# Mutational analysis of a minibinder against HypA

The target was hydrogenase maturation factor HypA from Synechococcus sp.: MHETDMTRALIQTLRDWWQSQPGQPQIARVHLVVGQFTCVEPASLTFAYAAQTQGTFLQGSQLVIRETPLIAYCHPCGQEYKPEIGRRYACPNCGSPMEEIRSGRELKIDYIEIDYIECSTNFTPPAQPEVA

The starting design was a 90-residue minibinder: MKRKRKKLSDELLKRLAKISIKYAEKLLKKYSPEKIKKFPEEHKKELNKALKQVYEAAKNKEKNPDLFAIAVGNFIKLLRKYEEEIKKAQ

The predicted pose of the binder on its target:
């Protein structure tokens, strides 16, 4: 199932970043952007993520998915449009075939949320209180 | 604890593009016109329409790979939807 393979690739990408970080930060949330053309079922991807992150550095983290619409650009008309299967994905104004996709191909990590521990110093206290 | 946002590179997109293309090609080999004939007439009409658009896009996939990916994606979505509806009816 390709959601399982996609989840494995996502986890490997996160692992590569995590291994490059000092202190092994705790990842709390992973914000993923998924384009309409990827054929990803968000619930299936979320389920695969939860299953594959058990017992890993991602234990307890949440996958947050935002979908992006399919948007194309018509060069003859100089404008964006939403491709439709009923028009064979062609520009609704001039009929030109779809050649450039501006949105809907995304399958990327938007950003992650990490938790870290505040540190306080004891040897040069300012007049300000410590952050708890 | 404090919570902080971090941006990562687009390496995931590169890795998943290979998986999506390979998966699309596997599905095209698996689903022949004969397999589509088993669906109810309303579903078969829409699946054949989507598959025909995959065929047309495949002719120019090197020149317009985005159209090919979109056509295959739409076909996969319809196929999954209709297979689920058939399972529930049985």
């Amino acid at each position: 199932m390709h959601e399982t393979d996609m989840t494995r690739a996502l986890i490997q990408t996160l692992r590569d970043w995590w291994q490059s970080q000092p202190g092994q930060p705790q990842i709390a949330r992973v914000h993923l952007v998924v384009g309409q053309f990827t054929c990803v079922e968000p619930a299936s991807l979320t389920f695969a993520y939860a299953a594959q992150t058990q017992g890993t550095f991602l234990q307890g983290s949440q996958l947050v998915i935002r979908e992006t619409p399919l948007i194309a650009y018509c060069h003859p008309c100089g404008q964006e449009y939403k491709p439709e299967i009923g028009r064979r994905y062609a520009c609704p104004n001039c009929g030109s075939p779809m050649e450039e996709i501006r949105s809907g191909r995304e399958l990327k990590i938007d950003y992650i949320e990490i938790d870290y521990i505040e540190c306080s110093t004891n040897f040069t206290p300012p007049a300000q209180p410590e952050v708890a | 604890m404090k919570r902080k946002r971090k941006k990562l590179s687009d390496e995931l997109l590169k890795r998943l593009a290979k998986i999506s293309i390979k998966y699309a090609e596997k599905l095209l080999k698996k689903y022949s016109p004969e397999k589509i004939k088993k669906f109810p007439e309303e579903h078969k009409k829409e699946l054949n329409k989507a598959l025909k658009q995959v065929y047309e896009a495949a002719k120019n996939k090197e020149k317009n790979p985005d159209l090919f990916a979109i056509a295959v994606g739409n076909f996969i979505k319809l196929l999954r939807k209709y297979e689920e509806e058939i399972k529930k009816a049985q």

The site on the target comprised the helical stretch from His2 to Trp17, strands including Leu107 to Tyr116, and loops around Phe37, Tyr89 and Arg105. All structures and binding outcomes below were computed, not measured. Each step was compared with the parent sequence, the best design up to that point.

## 1. R15G/I70T/A71M

R15G/I70T/A71M, in the binder's first and third helices, ranked worse than the starting design. Neither sequence could be placed reliably on the target, so contacts offered no explanation. The mutations were discarded.

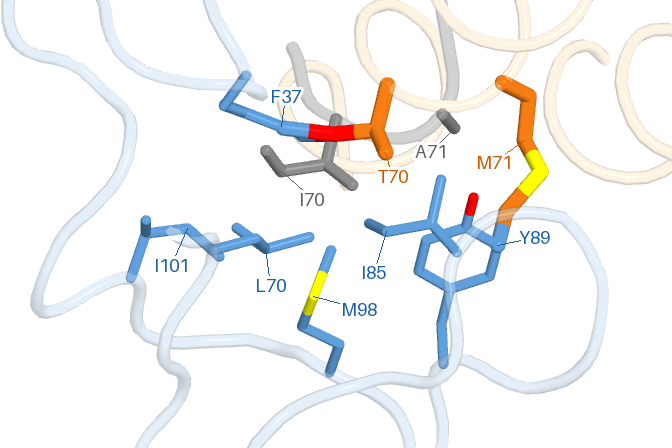
I70T/A71M near target Phe37, Tyr89, Met98 and Ile101, with old side chains in gray, new ones in orange and target residues in blue. Throughout, dashed lines are the polar contacts of just the one model drawn; some don't hold up in repeat predictions, and the text doesn't count them.

## 2. S20E

S20E, in the first helix, improved predicted binding. The binder now took up a defined position, in which Glu20 formed a salt bridge with target Arg105, rested against target Cys39 and hydrogen-bonded to its backbone. Serine is short and uncharged, so the longer, acidic side chain probably supplied an anchor that had been missing. This became the parent sequence.

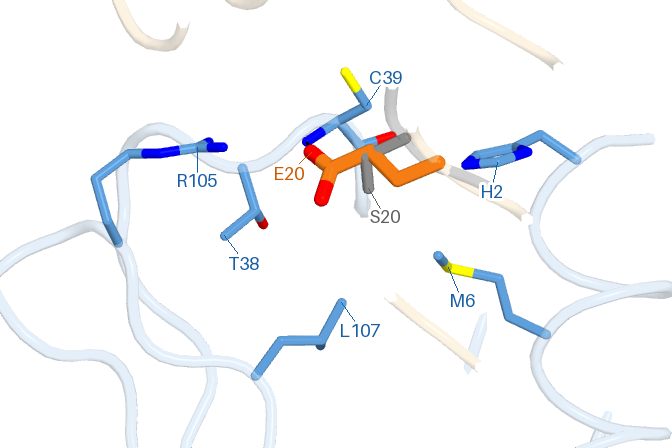
S20E with target Thr38, Cys39, Arg105 and Leu107.

## 3. L12E/Q53I/N64L

With L12E/Q53I/N64L, computed binding went down and the placement became uncertain. In the parent, Leu12 of the first helix had lain against target Leu10 and Thr13, Gln53 of the second had touched target Ile85, and loop residue Asn64 had hydrogen-bonded to the backbone of target Met98. A charge on a nonpolar surface or the loss of that hydrogen bond could each have been costly, but the effects were not separated.

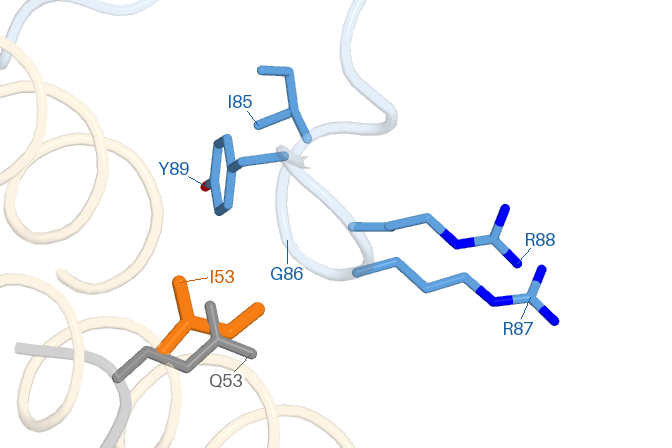
Q53I beside the target segment from Ile85 to Tyr89.

## 4. I76V

I76V left predicted binding essentially unchanged. Both side chains at this third-helix position contacted target Cys39, suggesting that the extra carbon of isoleucine contributed little. The parent sequence was retained.

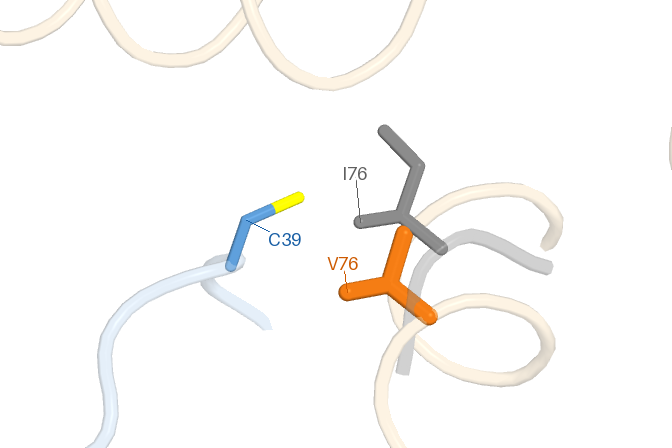
I76V next to target Cys39.

## 5. R3A/K4Q/I70M

R3A/K4Q/I70M was a poorer predicted binder, with no dependable docking arrangement. In the binder's strand, Arg3 had formed salt bridges with target Glu113 and Asp115, while Lys4 had paired through its backbone with target Ile114. Binder Ile70 had nestled among target residues including Phe37, Tyr89, Met98 and Ile101. Alanine cannot form salt bridges and methionine is more flexible than isoleucine, so either region may have suffered.

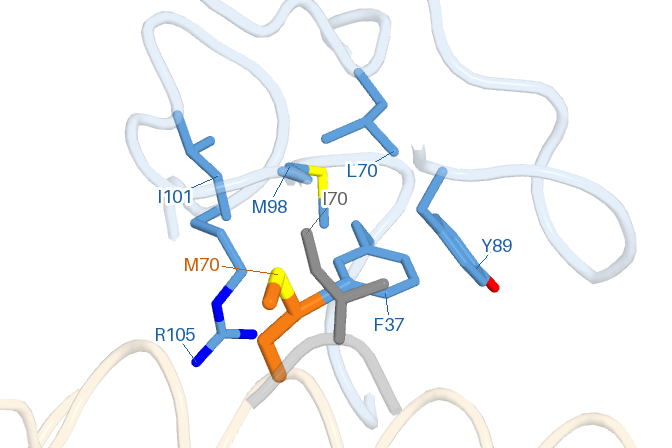
I70M among target Phe37, Leu70, Tyr89, Met98, Ile101 and Arg105.

## 6. L8Q/L16I

L8Q/L16I gave a predicted loss, and the complex was no longer well defined. Leu8, in the loop after the binder's strand, had covered target Trp17 and Ile112. Leu16, in the first helix, had met target Met6, Ala9 and Leu107. Polar glutamine may have suited the first patch poorly, and isoleucine's branching near the backbone may have disturbed the second. Neither mutation was kept.

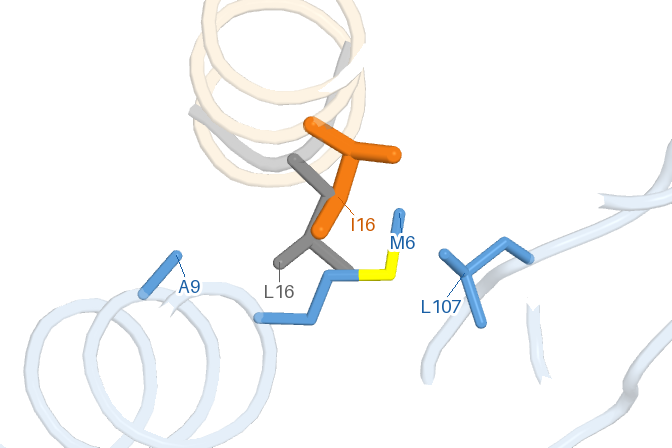
L16I with target Met6, Ala9 and Leu107.

## 7. R15Y/R80K

R15Y/R80K ranked better and became the parent sequence. Arg15 had hydrogen-bonded to target Thr13 and formed a salt bridge with target Asp16, whereas Tyr15 lay against target Ala9. In the third helix, Arg80 had bound target Glu3 and the Cys39 backbone; Lys80 paired with target Glu41 instead.

Elsewhere, binder Asp10 gained a hydrogen bond to the backbone of target Ile109 and binder Leu12 reached target Met6, while the Asn64 hydrogen bond was lost. This step alone could not apportion the gain between the mutations.

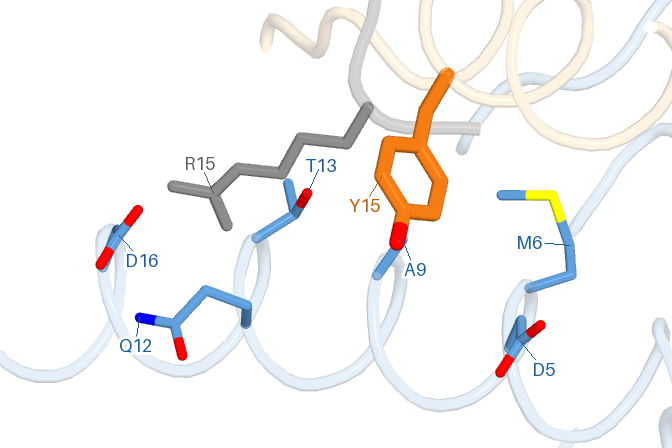
R15Y alongside target Ala9, Thr13 and Asp16.

## 8. Y15R

The reversion Y15R reduced predicted binding. Arg15 recovered its interactions with target Thr13 and Asp16, but binder Asp10 lost its hold on target Lys108 and Ile109. Because Lys80 remained, this comparison isolated the advantage of tyrosine, which was kept. A ring against the target helix apparently seated this part of the binder better than a salt bridge did.

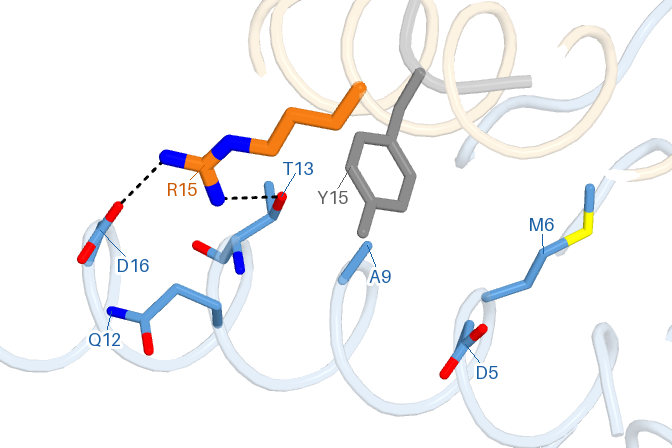
Y15R with target Ala9, Thr13 and Asp16.

## 9. K2N/R3Y

K2N/R3Y ranked far worse and could not be docked with confidence. Lys2 had paired through its backbone with target Tyr116 and formed a salt bridge with target Glu118. Arg3 had bridged to target Asp115, despite lying near the like charge of target Arg29. Removing both positive charges opposite this acidic stretch probably undermined the strand pairing, consistent with step 5, although neither position was tested alone.

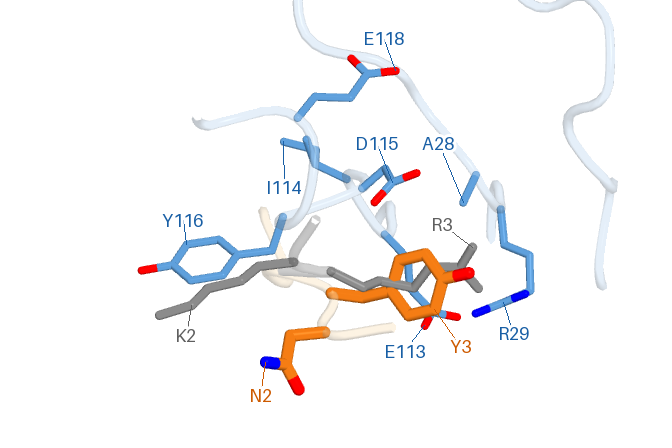
K2N/R3Y with target Arg29 and the segment spanning Glu113 to Glu118.

## 10. M1Q

Computed binding went down with M1Q. The binder's terminal methionine had lain across target Asp115, Tyr116 and Ile117, whereas glutamine only grazed Asp115 and Tyr116. Binder Arg5 also lost its hydrogen bond to target Tyr111, and binder Asp10 lost its own to target Ile109. A nonpolar side chain seemed better at holding down this end of the strand, and Met1 stayed.

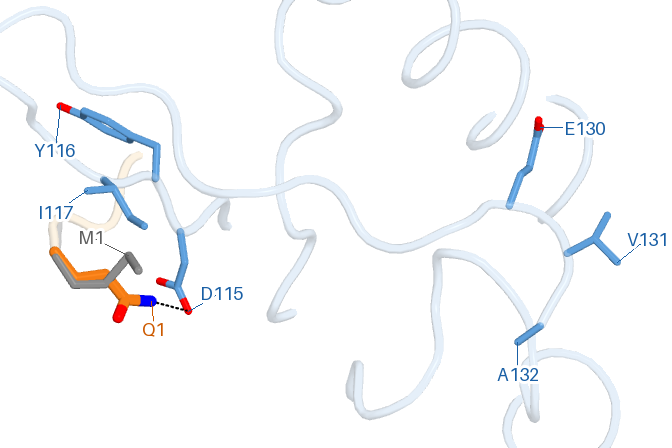
M1Q near target Asp115, Tyr116 and Ile117.

## 11. S9N/N74V/K81Y

S9N/N74V/K81Y produced a predicted gain and was carried forward. In the loop, Ser9 had brushed target Thr13, and Asn9 made no lasting contact. In the third helix, Val74 replaced a polar amide against the ring of target Tyr89. Tyr81 rested on target Ile85, where Lys81 had only skimmed target Gly86.

Better nonpolar packing along this helix was a plausible cause, but no single mutation could be credited. Binder Glu46 also gained a salt bridge with target Arg88, while binder Glu20 lost its hydrogen bond to target Cys39.

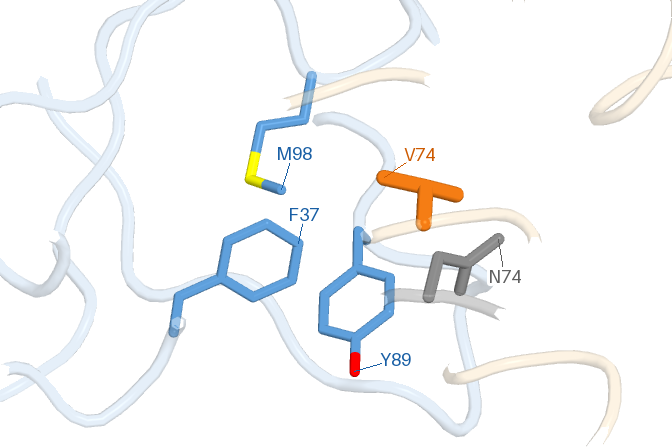
N74V with target Phe37, Tyr89 and Met98.

## 12. Q53E/Y81D

Q53E/Y81D caused a large predicted loss. Gln53 had only lightly touched target Pro97, and Glu53 had no stable partner. Asp81 still contacted target Ile85, but offered a small charged group in place of an aromatic ring. The binder shifted on the target, and its Asp10 disengaged from target Lys108 and Ile109. A carboxylate beside isoleucine may have been unfavorable, though the added charge at position 53 could also have mattered.

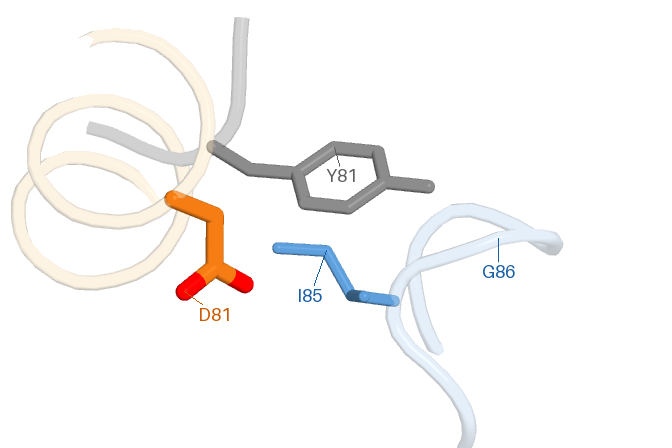
Y81D beside target Ile85 and Gly86.

## 13. K7S/I19M

K7S/I19M ranked worse than the parent sequence. Loop residue Lys7 had formed a salt bridge with target Asp110, which serine could not replace. In the first helix, Met19 kept the contacts of Ile19 with target Asp5 and Met6 but missed target His2. Binder Leu12 also lost touch with target Leu107 and Lys108. Either mutation could have accounted for the decline.

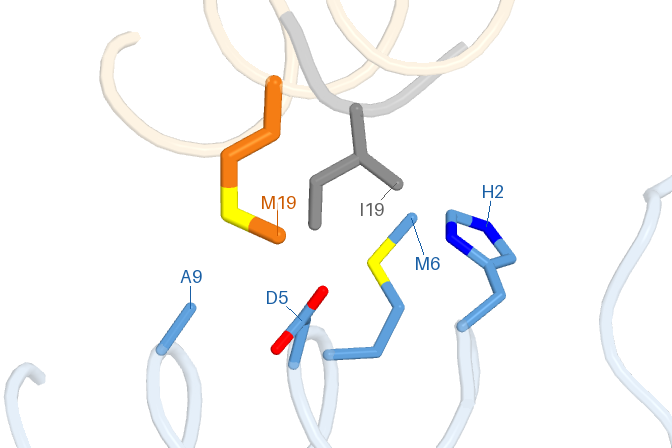
I19M with target His2, Asp5, Met6 and Ala9.

## 14. L8P

Predicted binding was about the same with L8P. Proline contacted target Trp17 and Ile112 just as leucine had, and the loop apparently accommodated its rigid backbone. Together with step 6, this suggested that nonpolar character mattered more here than exact shape. Leu8 was retained.

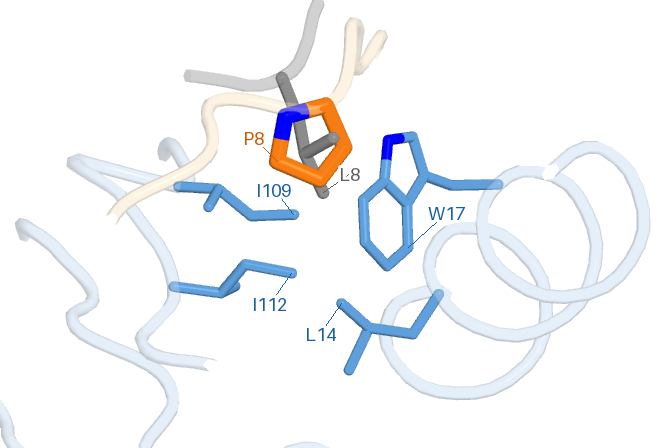
L8P with target Leu14, Trp17, Ile109 and Ile112.

## 15. Y82R

Y82R, in the third helix, made no appreciable difference to the ranking. Tyr82 had only marginal contact with target Arg88, and Arg82 had no persistent contact at all, so the position seemed peripheral. Binder Glu20 regained its hydrogen bond to target Cys39 without evident benefit, and the parent sequence stood.

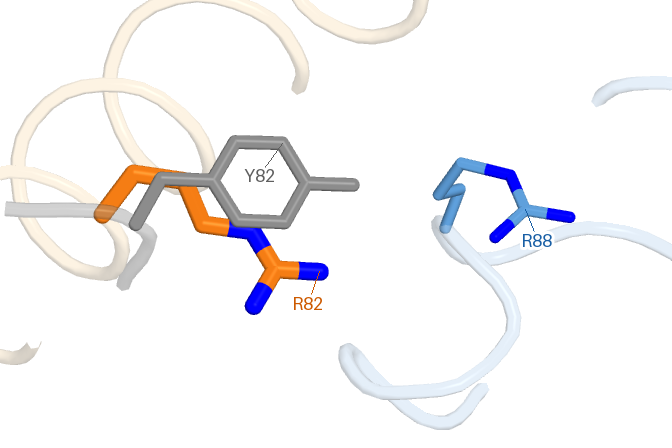
Y82R near target Arg88.

## 16. Y23F/V72A

Y23F/V72A was a better predicted binder and was adopted. In the first helix, Tyr23 had rested on target His2, which Phe23 only grazed. Neither valine nor alanine at position 72, in the third helix, engaged the target steadily. These local contacts did not explain the gain.

A small resettling of the helices may have contributed. Binder Tyr15 reached target Asp5, and binder Asp66 and Ile70 met target Arg105, the former through a salt bridge. Contacts of binder Glu46 with target Arg88 and of binder Ile70 with target Met98 were lost.

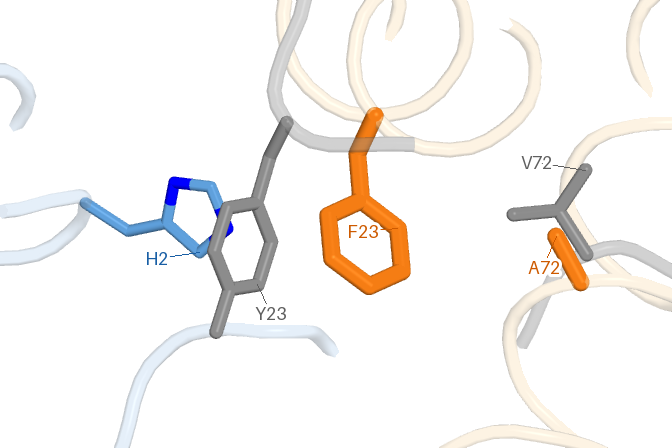
Y23F/V72A, with target His2 drawn.

## The final design and what the target favors

The best design carried S9N/R15Y/S20E/Y23F/V72A/N74V/R80K/K81Y, ranked far better than the start and had a confidently predicted interface.

Its sequence was: MKRKRKKLNDELLKYLAKIEIKFAEKLLKKYSPEKIKKFPEEHKKELNKALKQVYEAAKNKEKNPDLFAIAAGVFIKLLKYYEEEIKKAQ

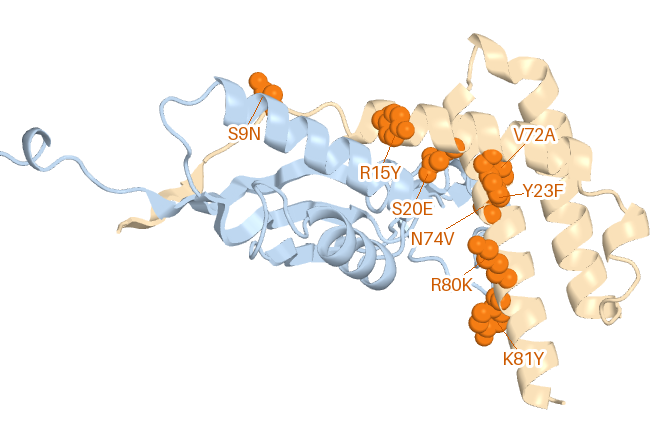
The whole final complex, with the target in pale blue, the binder in pale orange and side chains that differ from the start as orange spheres.

The predictions favored a binder strand paired, through the backbones of Lys2, Lys4 and Lys6, with target Tyr116, Ile114 and Ile112. Basic side chains suited this acidic edge, with binder Arg3 facing target Glu113 and Asp115, and binder Lys7 facing target Asp110. Methionine was preferred to glutamine at binder position 1, and either leucine or proline served at position 8 over target Trp17. The hydrogen bond from binder Asp10 to the target Ile109 backbone disappeared in several poorer designs.

Along the first helix, the favored pattern was nonpolar Leu12, Leu16 and Ile19 around target Met6, tyrosine rather than arginine at position 15, and acidic Glu20 opposite target Arg105. The third helix added Asp66 at the same arginine and laid Ile70, Val74, Leu78 and Tyr81 along the target surface formed by Phe37, Gly86 to Tyr89 and Ile101. Binder positions 76 and 82 tolerated the substitutions tried.

The predictions argued against stripping positive charge from the binder's strand or putting polar or acidic groups on its nonpolar contact faces, although much of that evidence came from combined mutations. Of the single changes, the clearest lessons were to give target Arg105 an acidic partner and not to trade the aromatic packing at binder position 15 for a salt bridge.